A nanobody against a Gemmiger helix-turn-helix protein

A helical surface rich in acidic and polar side chains is a demanding place to bind, because groups that give up water need suitable partners in return. The site considered here, on a sigma factor-like helix-turn-helix DNA-binding protein from Gemmiger, mixed such groups with a few hydrophobic ones. All structures and binding effects described here came from computation rather than measurement.

Target sequence: MTYEEKVRWLRRYRDALRLEEELRQELEAQRARACKTTAALTGMPGGGSSSRDKIPESVERILDIVSALQTQTDICTDICGEIISFVNNISDTRTEEIFRRRYIRGETFEAIAEAMDLSSKWVKMLHDKFLQSTNIF

Starting nanobody sequence: QVQLVESGGGLVQPGGSLRLSCVDSRSGVRRISWNWYRQAPGKERELVAALSFTGTAKYADSVKGRFTISRDNAKNTVYLQMRDLKPEDTAVYYCNLVDDNIYGKQPWGQGTQVTVSS

The predicted pose of the binder on its target:
């Protein structure tokens, strides 16, 4: 694997979490929309067939998002296990902490450097040196 | 603390087969991500096979098509079925795991020796 492929492989967990959060936000939006549609039907005289058509589509979309979210949660769990296994096998304690903070906790190199009392350049150098010398598989 | 016991190693001729086992002796049903590593003399420990929480298997290129990882959740056991064994597969084989509640480093067991020699 190239250096860039290794970084992409390690970023999978944080990227998967972003997609999970996007699905959760979409689910909230669709549930709120469905709630407003239901209130409009109960509060409006003579609700029409177009309101009925919206209710089935709204429920169907909610169910699709719930299914996608369940799948995405499983993906996040699997990738987390992979990344934790990789990080746990790093022998150098300082390098291990850099990778845990970067790829599991999602910290920037600047934040990692501050937390570990190191320069940002040195944190990135340790990270890059380890990745260049290591195979993921 | 996790206690893992590897077994099933031995001496085998090239082209032979072995099935390794690794048991997590803790009681209770757990969601476990399993790994098999190997370490040849004078070499670094390397990942050979992994089985994710949801059951997806992944392999090192050197063993793809020859090794199969599987598990029996009722027995808290992971297996490594090794076929078409080669001298370069000679190593001590170790398992480890990640579960839902234990994400930190785990101590390595003694491992099980696999020797491929004619």
């Amino acid at each position: 694997m190239t250096y860039e492929e290794k970084v992409r492989w390690l970023r999978r967990y944080r990227d998967a979490l972003r997609l999970e959060e996007e699905l959760r936000q979409e689910l909230e939006a669709q549930r709120a929309r469905a709630c407003k549609t239901t209130a409009a039907l109960t509060g409006m005289p003579g609700g029409g067939s177009s309101s009925r058509d919206k209710i089935p589509e709204s429920v169907e979309r909610i169910l699709d998002i719930v299914s996608a979210l369940q799948t995405q949660t499983d993906i996040c769990t699997d990738i987390c296990g992979e990344i934790i296994s990789f990080v746990n096998n790093i022998s150098d304690t300082r390098t291990e902490e850099i990778f845990r903070r970067r790829y599991i906790r999602g910290e920037t190199f600047e934040a990692i450097a501050e937390a570990m009392d190191l320069s940002s350049k040195w944190v990135k150098m340790l990270h890059d040196k380890f990745l260049q010398s290591t195979n993921i598989f | 603390q996790v206690q893992l016991v590897e077994s099933g190693g031995g001496l085998v001729q090239p082209g032979g087969s072995l099935r390794l086992s690794c048991v997590d002796s803790r009681s209770g049903v757990r969601r476990i991500s399993w790994n098999w590593y190997r370490q040849a003399p004078g070499k670094e420990r390397e990942l050979v096979a992994a089985l994710s929480f949801t059951g997806t298997a992944k392999y090192a290129d050197s063993v793809k098509g020859r090794f199969t990882i599987s598990r029996d959740n009722a027995k808290n056991t992971v297996y490594l079925q090794m076929r078409d064994l080669k001298p370069e597969d000679t190593a001590v084989y170790y398992c480890n795991l990640v579960d839902d509640n234990i994400y930190g480093k785990q101590p390595w067991g003694q491992g099980t020796q696999v020797t491929v020699s004619s």

Residues are numbered sequentially along each chain, not by an antibody scheme. At the start, the binder's CDR2 loop lay against target D78 and E82, CDR1 reached target S85, and CDR3 met target I84, N88 and E96. Each variant was made from, and compared with, the best design so far, called the parent.

Carrying Y59M, the binder was predicted to bind less well than the parent. In CDR2, both tyrosine and methionine only grazed target F137, so the contacts did not explain the loss.

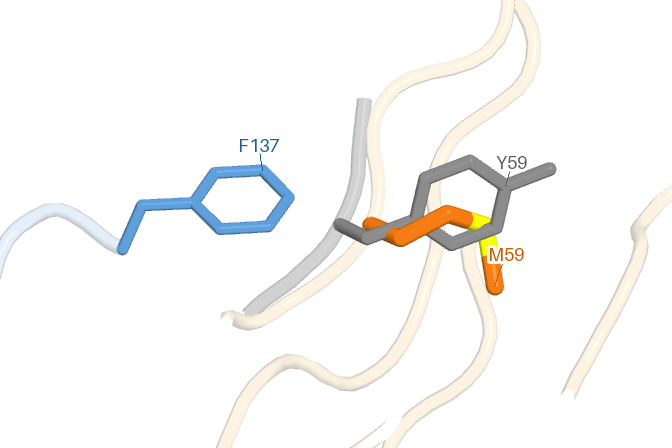
Y59M near target F137, with the old side chain in gray, the new one in orange and the target in blue. In every panel, a dashed line is a polar contact in that particular model; only those that persist from model to model count as bonds in the text.

The F53Y+K105Y variant was modelled as engaging the target far less strongly than the parent did. Binder F53 in CDR2 had rested against target T77 and G81, while binder K105 in CDR3 had formed a salt bridge with target E96. Tyrosine added a hydroxyl at the first position and removed a positive charge at the second. No reliable bound structure emerged, and this variant alone could not separate the two effects.

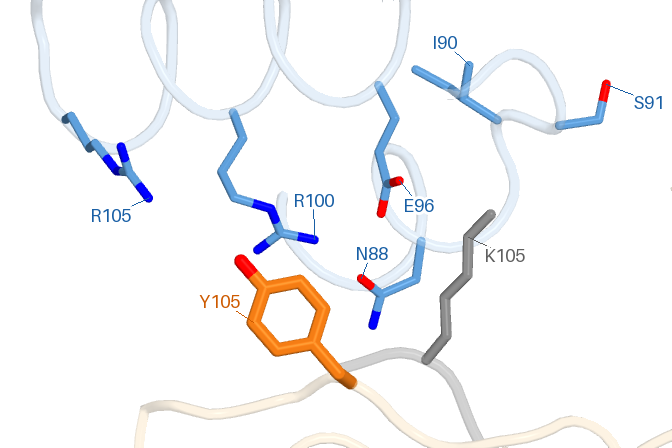
K105Y with target N88, I90, E96 and neighbouring residues.

What T54I produced was much weaker predicted binding. Binder T54 in CDR2 had nestled against target D74 and D78, with both side-chain and backbone hydrogen bonding to D78. The variant could not be placed with confidence, probably because isoleucine removed the hydroxyl and put a larger hydrocarbon beside the carboxylates.

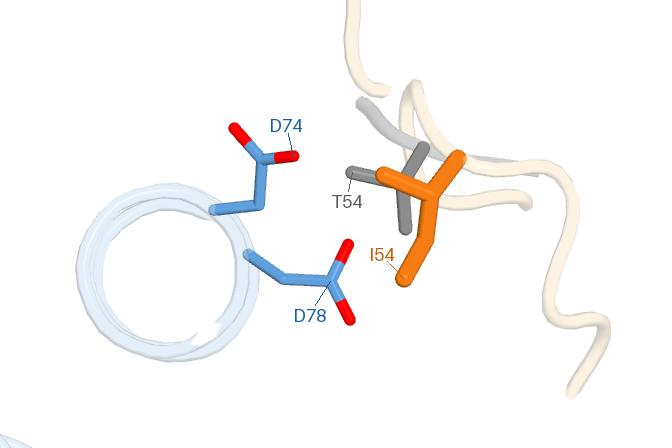
T54I beside target D74 and D78.

When T54D was made, computed binding went down sharply, and no dependable complex was found. Aspartate is polar, but it could not replace threonine as a hydrogen-bond donor and presumably repelled target D74 and D78. Together, the substitutions at this position suggested a need for a small, neutral donor.

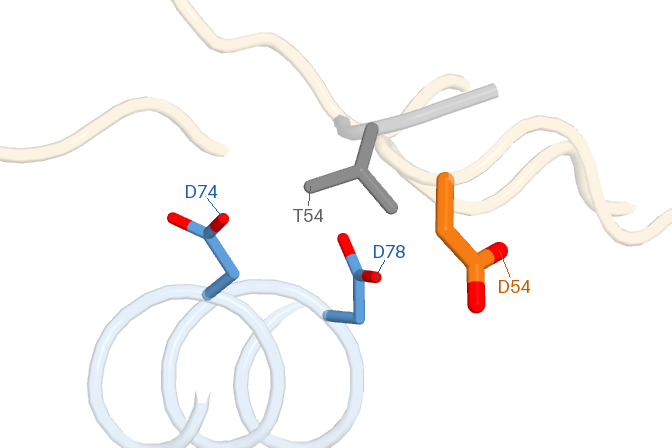
T54D beside target D74 and D78.

With N35D+Y103D, the binder was greatly impaired in predicted binding. Binder N35 in CDR1 had hydrogen-bonded to target S85, and binder Y103 in CDR3 had covered target I84. The variant had no trustworthy pose. Adding negative charge near an acidic helix and removing hydrophobic cover were both plausible causes, but neither substitution was tested alone.

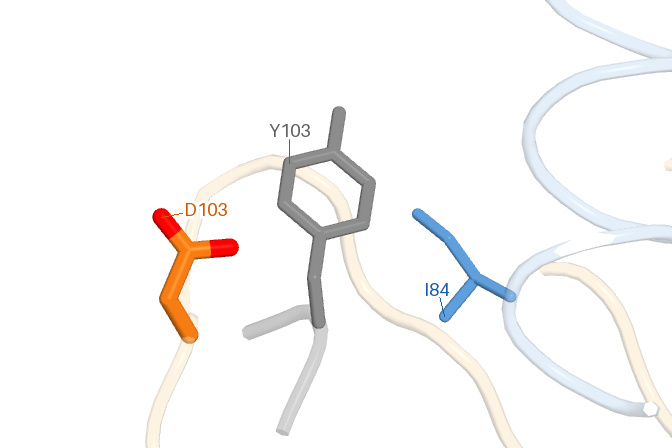
Y103D near target I84, with the variant laid onto the earlier design's pose.

The K105R variant was expected to engage the target about as strongly as the parent did. Arginine kept the salt bridge to target E96 and the hydrogen bond to the backbone of target I90, exchanging lysine's packing for a backbone hydrogen bond with target N88. Positive charge therefore seemed to matter more here than exact shape. The starting design remained the parent.

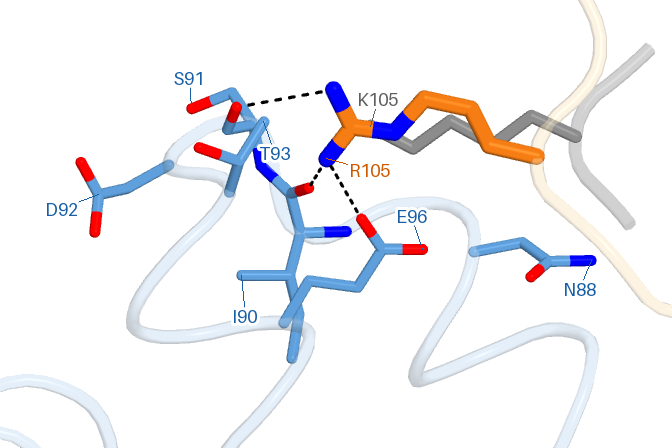
K105R among target N88, I90, S91, D92, T93 and E96.

F53Y on its own produced tighter predicted binding, and this variant became the parent. The ring still lay against target T77 and the backbone hydrogen bond with target D78 survived, although packing against target G81 was lost. Elsewhere, binder I32 reached target T77, binder I102 replaced Y103 against target I84, and binder Y103 and G104 lost their backbone hydrogen bonds with target N88. The new hydroxyl had no evident partner, so the gain may have come from this resettling. The result also pointed to K105Y as the damaging half of the earlier pair.

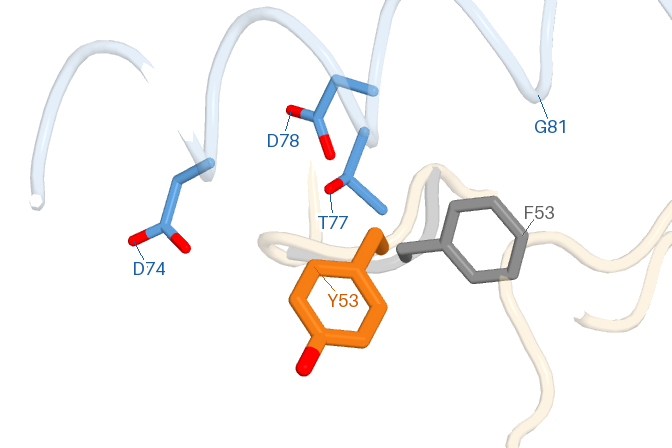
F53Y with target D74, T77, D78 and G81.

When N35S was made in this new parent, modelled binding went down. Serine retained the hydrogen bond to target S85, and contacts appeared elsewhere, including one from binder Y37 to that same residue. However, binder I32 left target T77 and binder I102 left target I84. The shorter side chain may have shifted the interface at the expense of this packing.

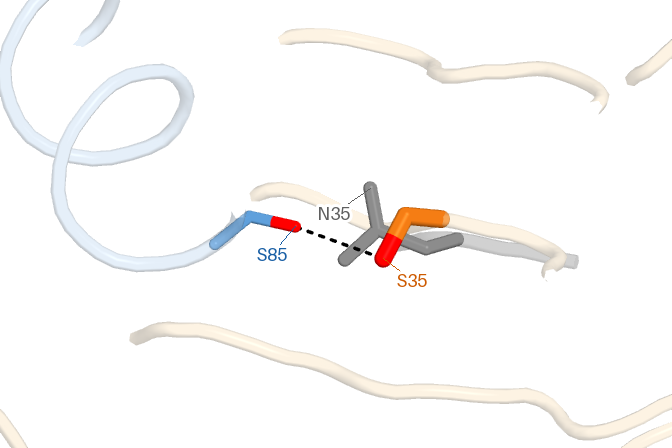
N35S beside target S85.

Carrying S52I, the binder was predicted to be far worse than the parent, with no convincing bound arrangement. Binder S52 in CDR2 had sat against target D78 and hydrogen-bonded to it. As at binder position 54, a bulky hydrocarbon probably crowded the carboxylate while depriving it of a donor.

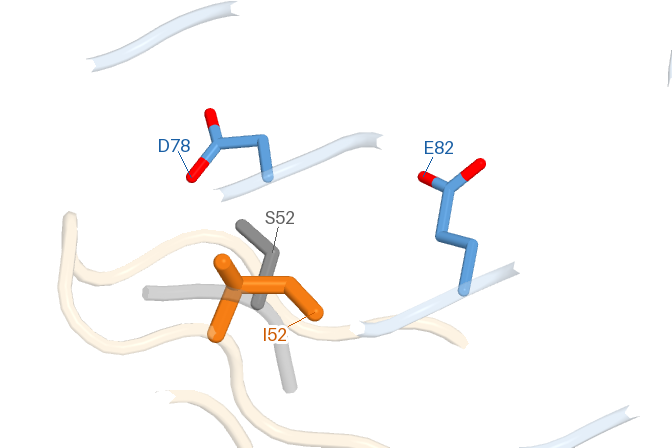
S52I near target D78 and E82.

The I102D variant engaged the target less strongly than the parent did in the prediction. Binder I102 in CDR3 had leaned on target I84 and made a backbone hydrogen bond with target R100, whereas aspartate held no lasting contact. Binder I32 also lost target T77, and binder K58 lost target F137. New contacts with target G81, E82 and S85 apparently did not compensate. A carboxylate presumably preferred water to the hydrocarbon of target I84.

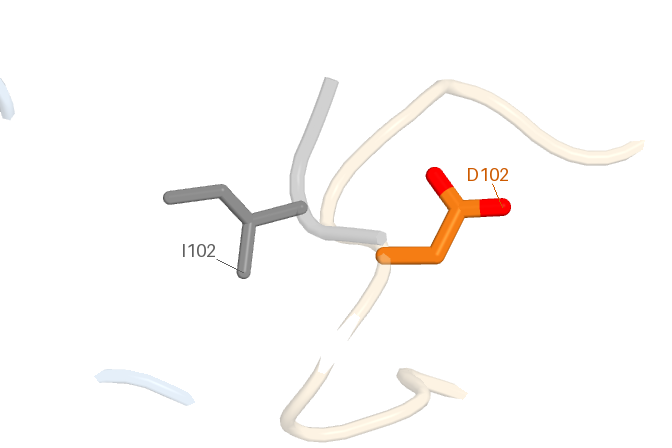
I102D, with the old binder laid onto the new pose and no target residue close enough to draw.

What K58Q produced was a large drop in computed binding. Binder K58 in CDR2 had formed a salt bridge with target E82 and lain against target F137, although it was also near the like charge of target R12. With neutral glutamine there was no reliable pose, suggesting that the salt bridge was worth more than any relief from repulsion.

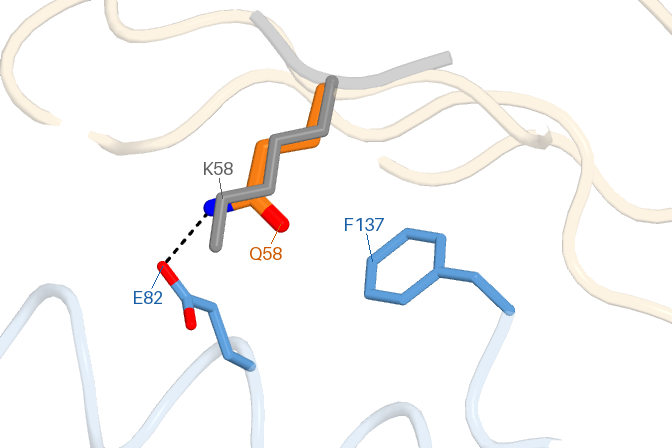
K58Q with target E82 and F137.

When K58F+G104P was made, predicted binding fell steeply, and the binder could not be confidently positioned. Phenylalanine might have suited target F137, but it could not pair with the charge of target E82. Binder G104 in CDR3 had no persistent contact in this parent, yet proline could have constrained its loop. The loss was consistent with K58Q, though it could not be assigned to either substitution.

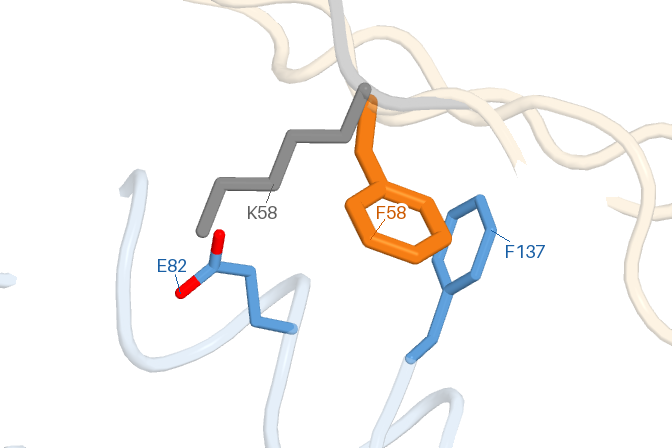
K58F near target E82 and F137, with the variant laid onto the earlier design's pose.

With S33G, the binder was improved in predicted binding, and the substitution joined F53Y in the parent. Binder S33 in CDR1 had only brushed target G81 and S85, and glycine made no regular contact. Its neighbour I32, however, now packed against target C80 and G81, and binder Y37 hydrogen-bonded to target S85, while binder I102 left target I84. Removing a side chain may have given the loop the room or flexibility to settle against the helix.

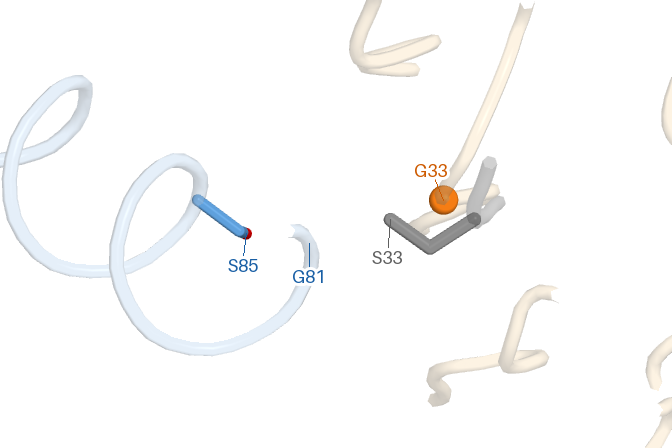
S33G near target G81 and S85.

The N35H+N96Y variant was computed to engage the target more strongly than the parent did, and both substitutions were kept. Binder H35 preserved the hydrogen bond to target S85 and added packing against it. In CDR3, binder N96 had scarcely reached target S85 and N88, whereas tyrosine both lay against N88 and hydrogen-bonded to it. In exchange, binder V98 and W108 lost packing against target S85 and N88, respectively, and binder K58 came close to target R12 again. The larger polar rings plausibly filled space while satisfying hydrogen bonds, but their separate contributions were unknown.

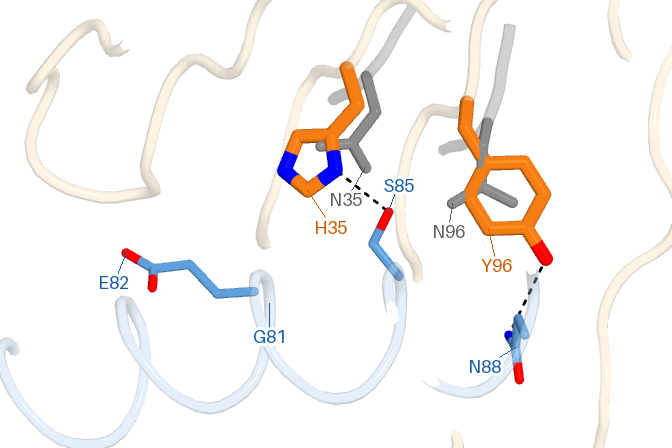
N35H+N96Y with target G81, E82, S85 and N88.

D100W produced weaker modelled binding and was not kept. Binder D100 in CDR3 had only skimmed target I84. Tryptophan packed against target C80, and binder K105 gained a hydrogen bond to the backbone of target I90. These added contacts did not explain the decline.

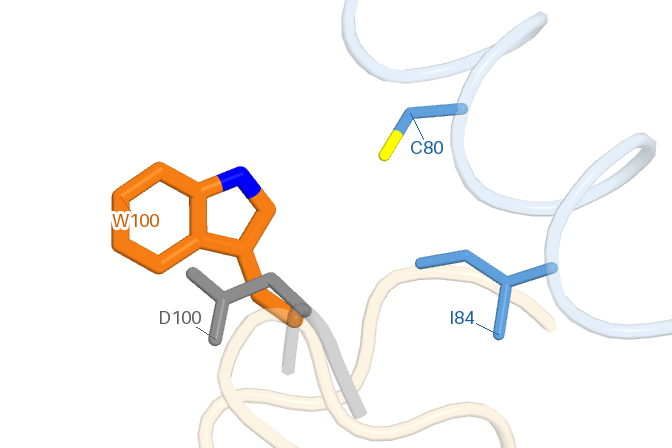
D100W near target C80 and I84.

The best design overall carried S33G+N35H+F53Y+N96Y. It was predicted to bind far better than the starting nanobody, with a confidently modelled interface.

Final sequence: QVQLVESGGGLVQPGGSLRLSCVDSRSGVRRIGWHWYRQAPGKERELVAALSYTGTAKYADSVKGRFTISRDNAKNTVYLQMRDLKPEDTAVYYCYLVDDNIYGKQPWGQGTQVTVSS

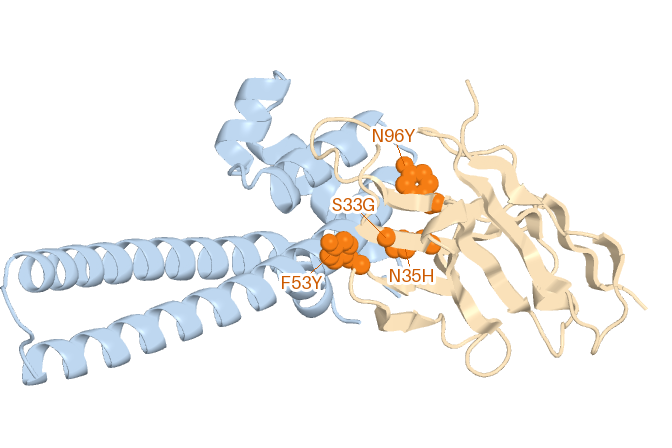
The whole final complex, with the target in pale blue, the binder in pale orange and the side chains that differ from the start as orange spheres.

Against this target, the predictions favored small hydroxyl side chains at binder positions 52 and 54, facing target D78, and positive charges at binder positions 58 and 105, facing target E82 and E96. Lysine or arginine served at 105. They also favored tyrosine at binder position 53, glycine at 33, and the pairing of binder H35 and Y96 over target S85 and N88. Hydrophobic support came from binder I32 against target T77, C80 and G81, binder V98 against target I84, and binder I102, which ended up against target I104. The binder's framework contributed too, with Y37, R45 and W108 around target N89 and L47 on target F137.

The predictions disfavored hydrocarbon bulk or negative charge in place of the CDR2 hydroxyls, loss of either salt bridge, and an acid at binder position 102. Serine at 35, methionine at 59 and tryptophan at 100 also set the binder back. The designs they favored kept the target's carboxylates partnered while adjusting the fit around them.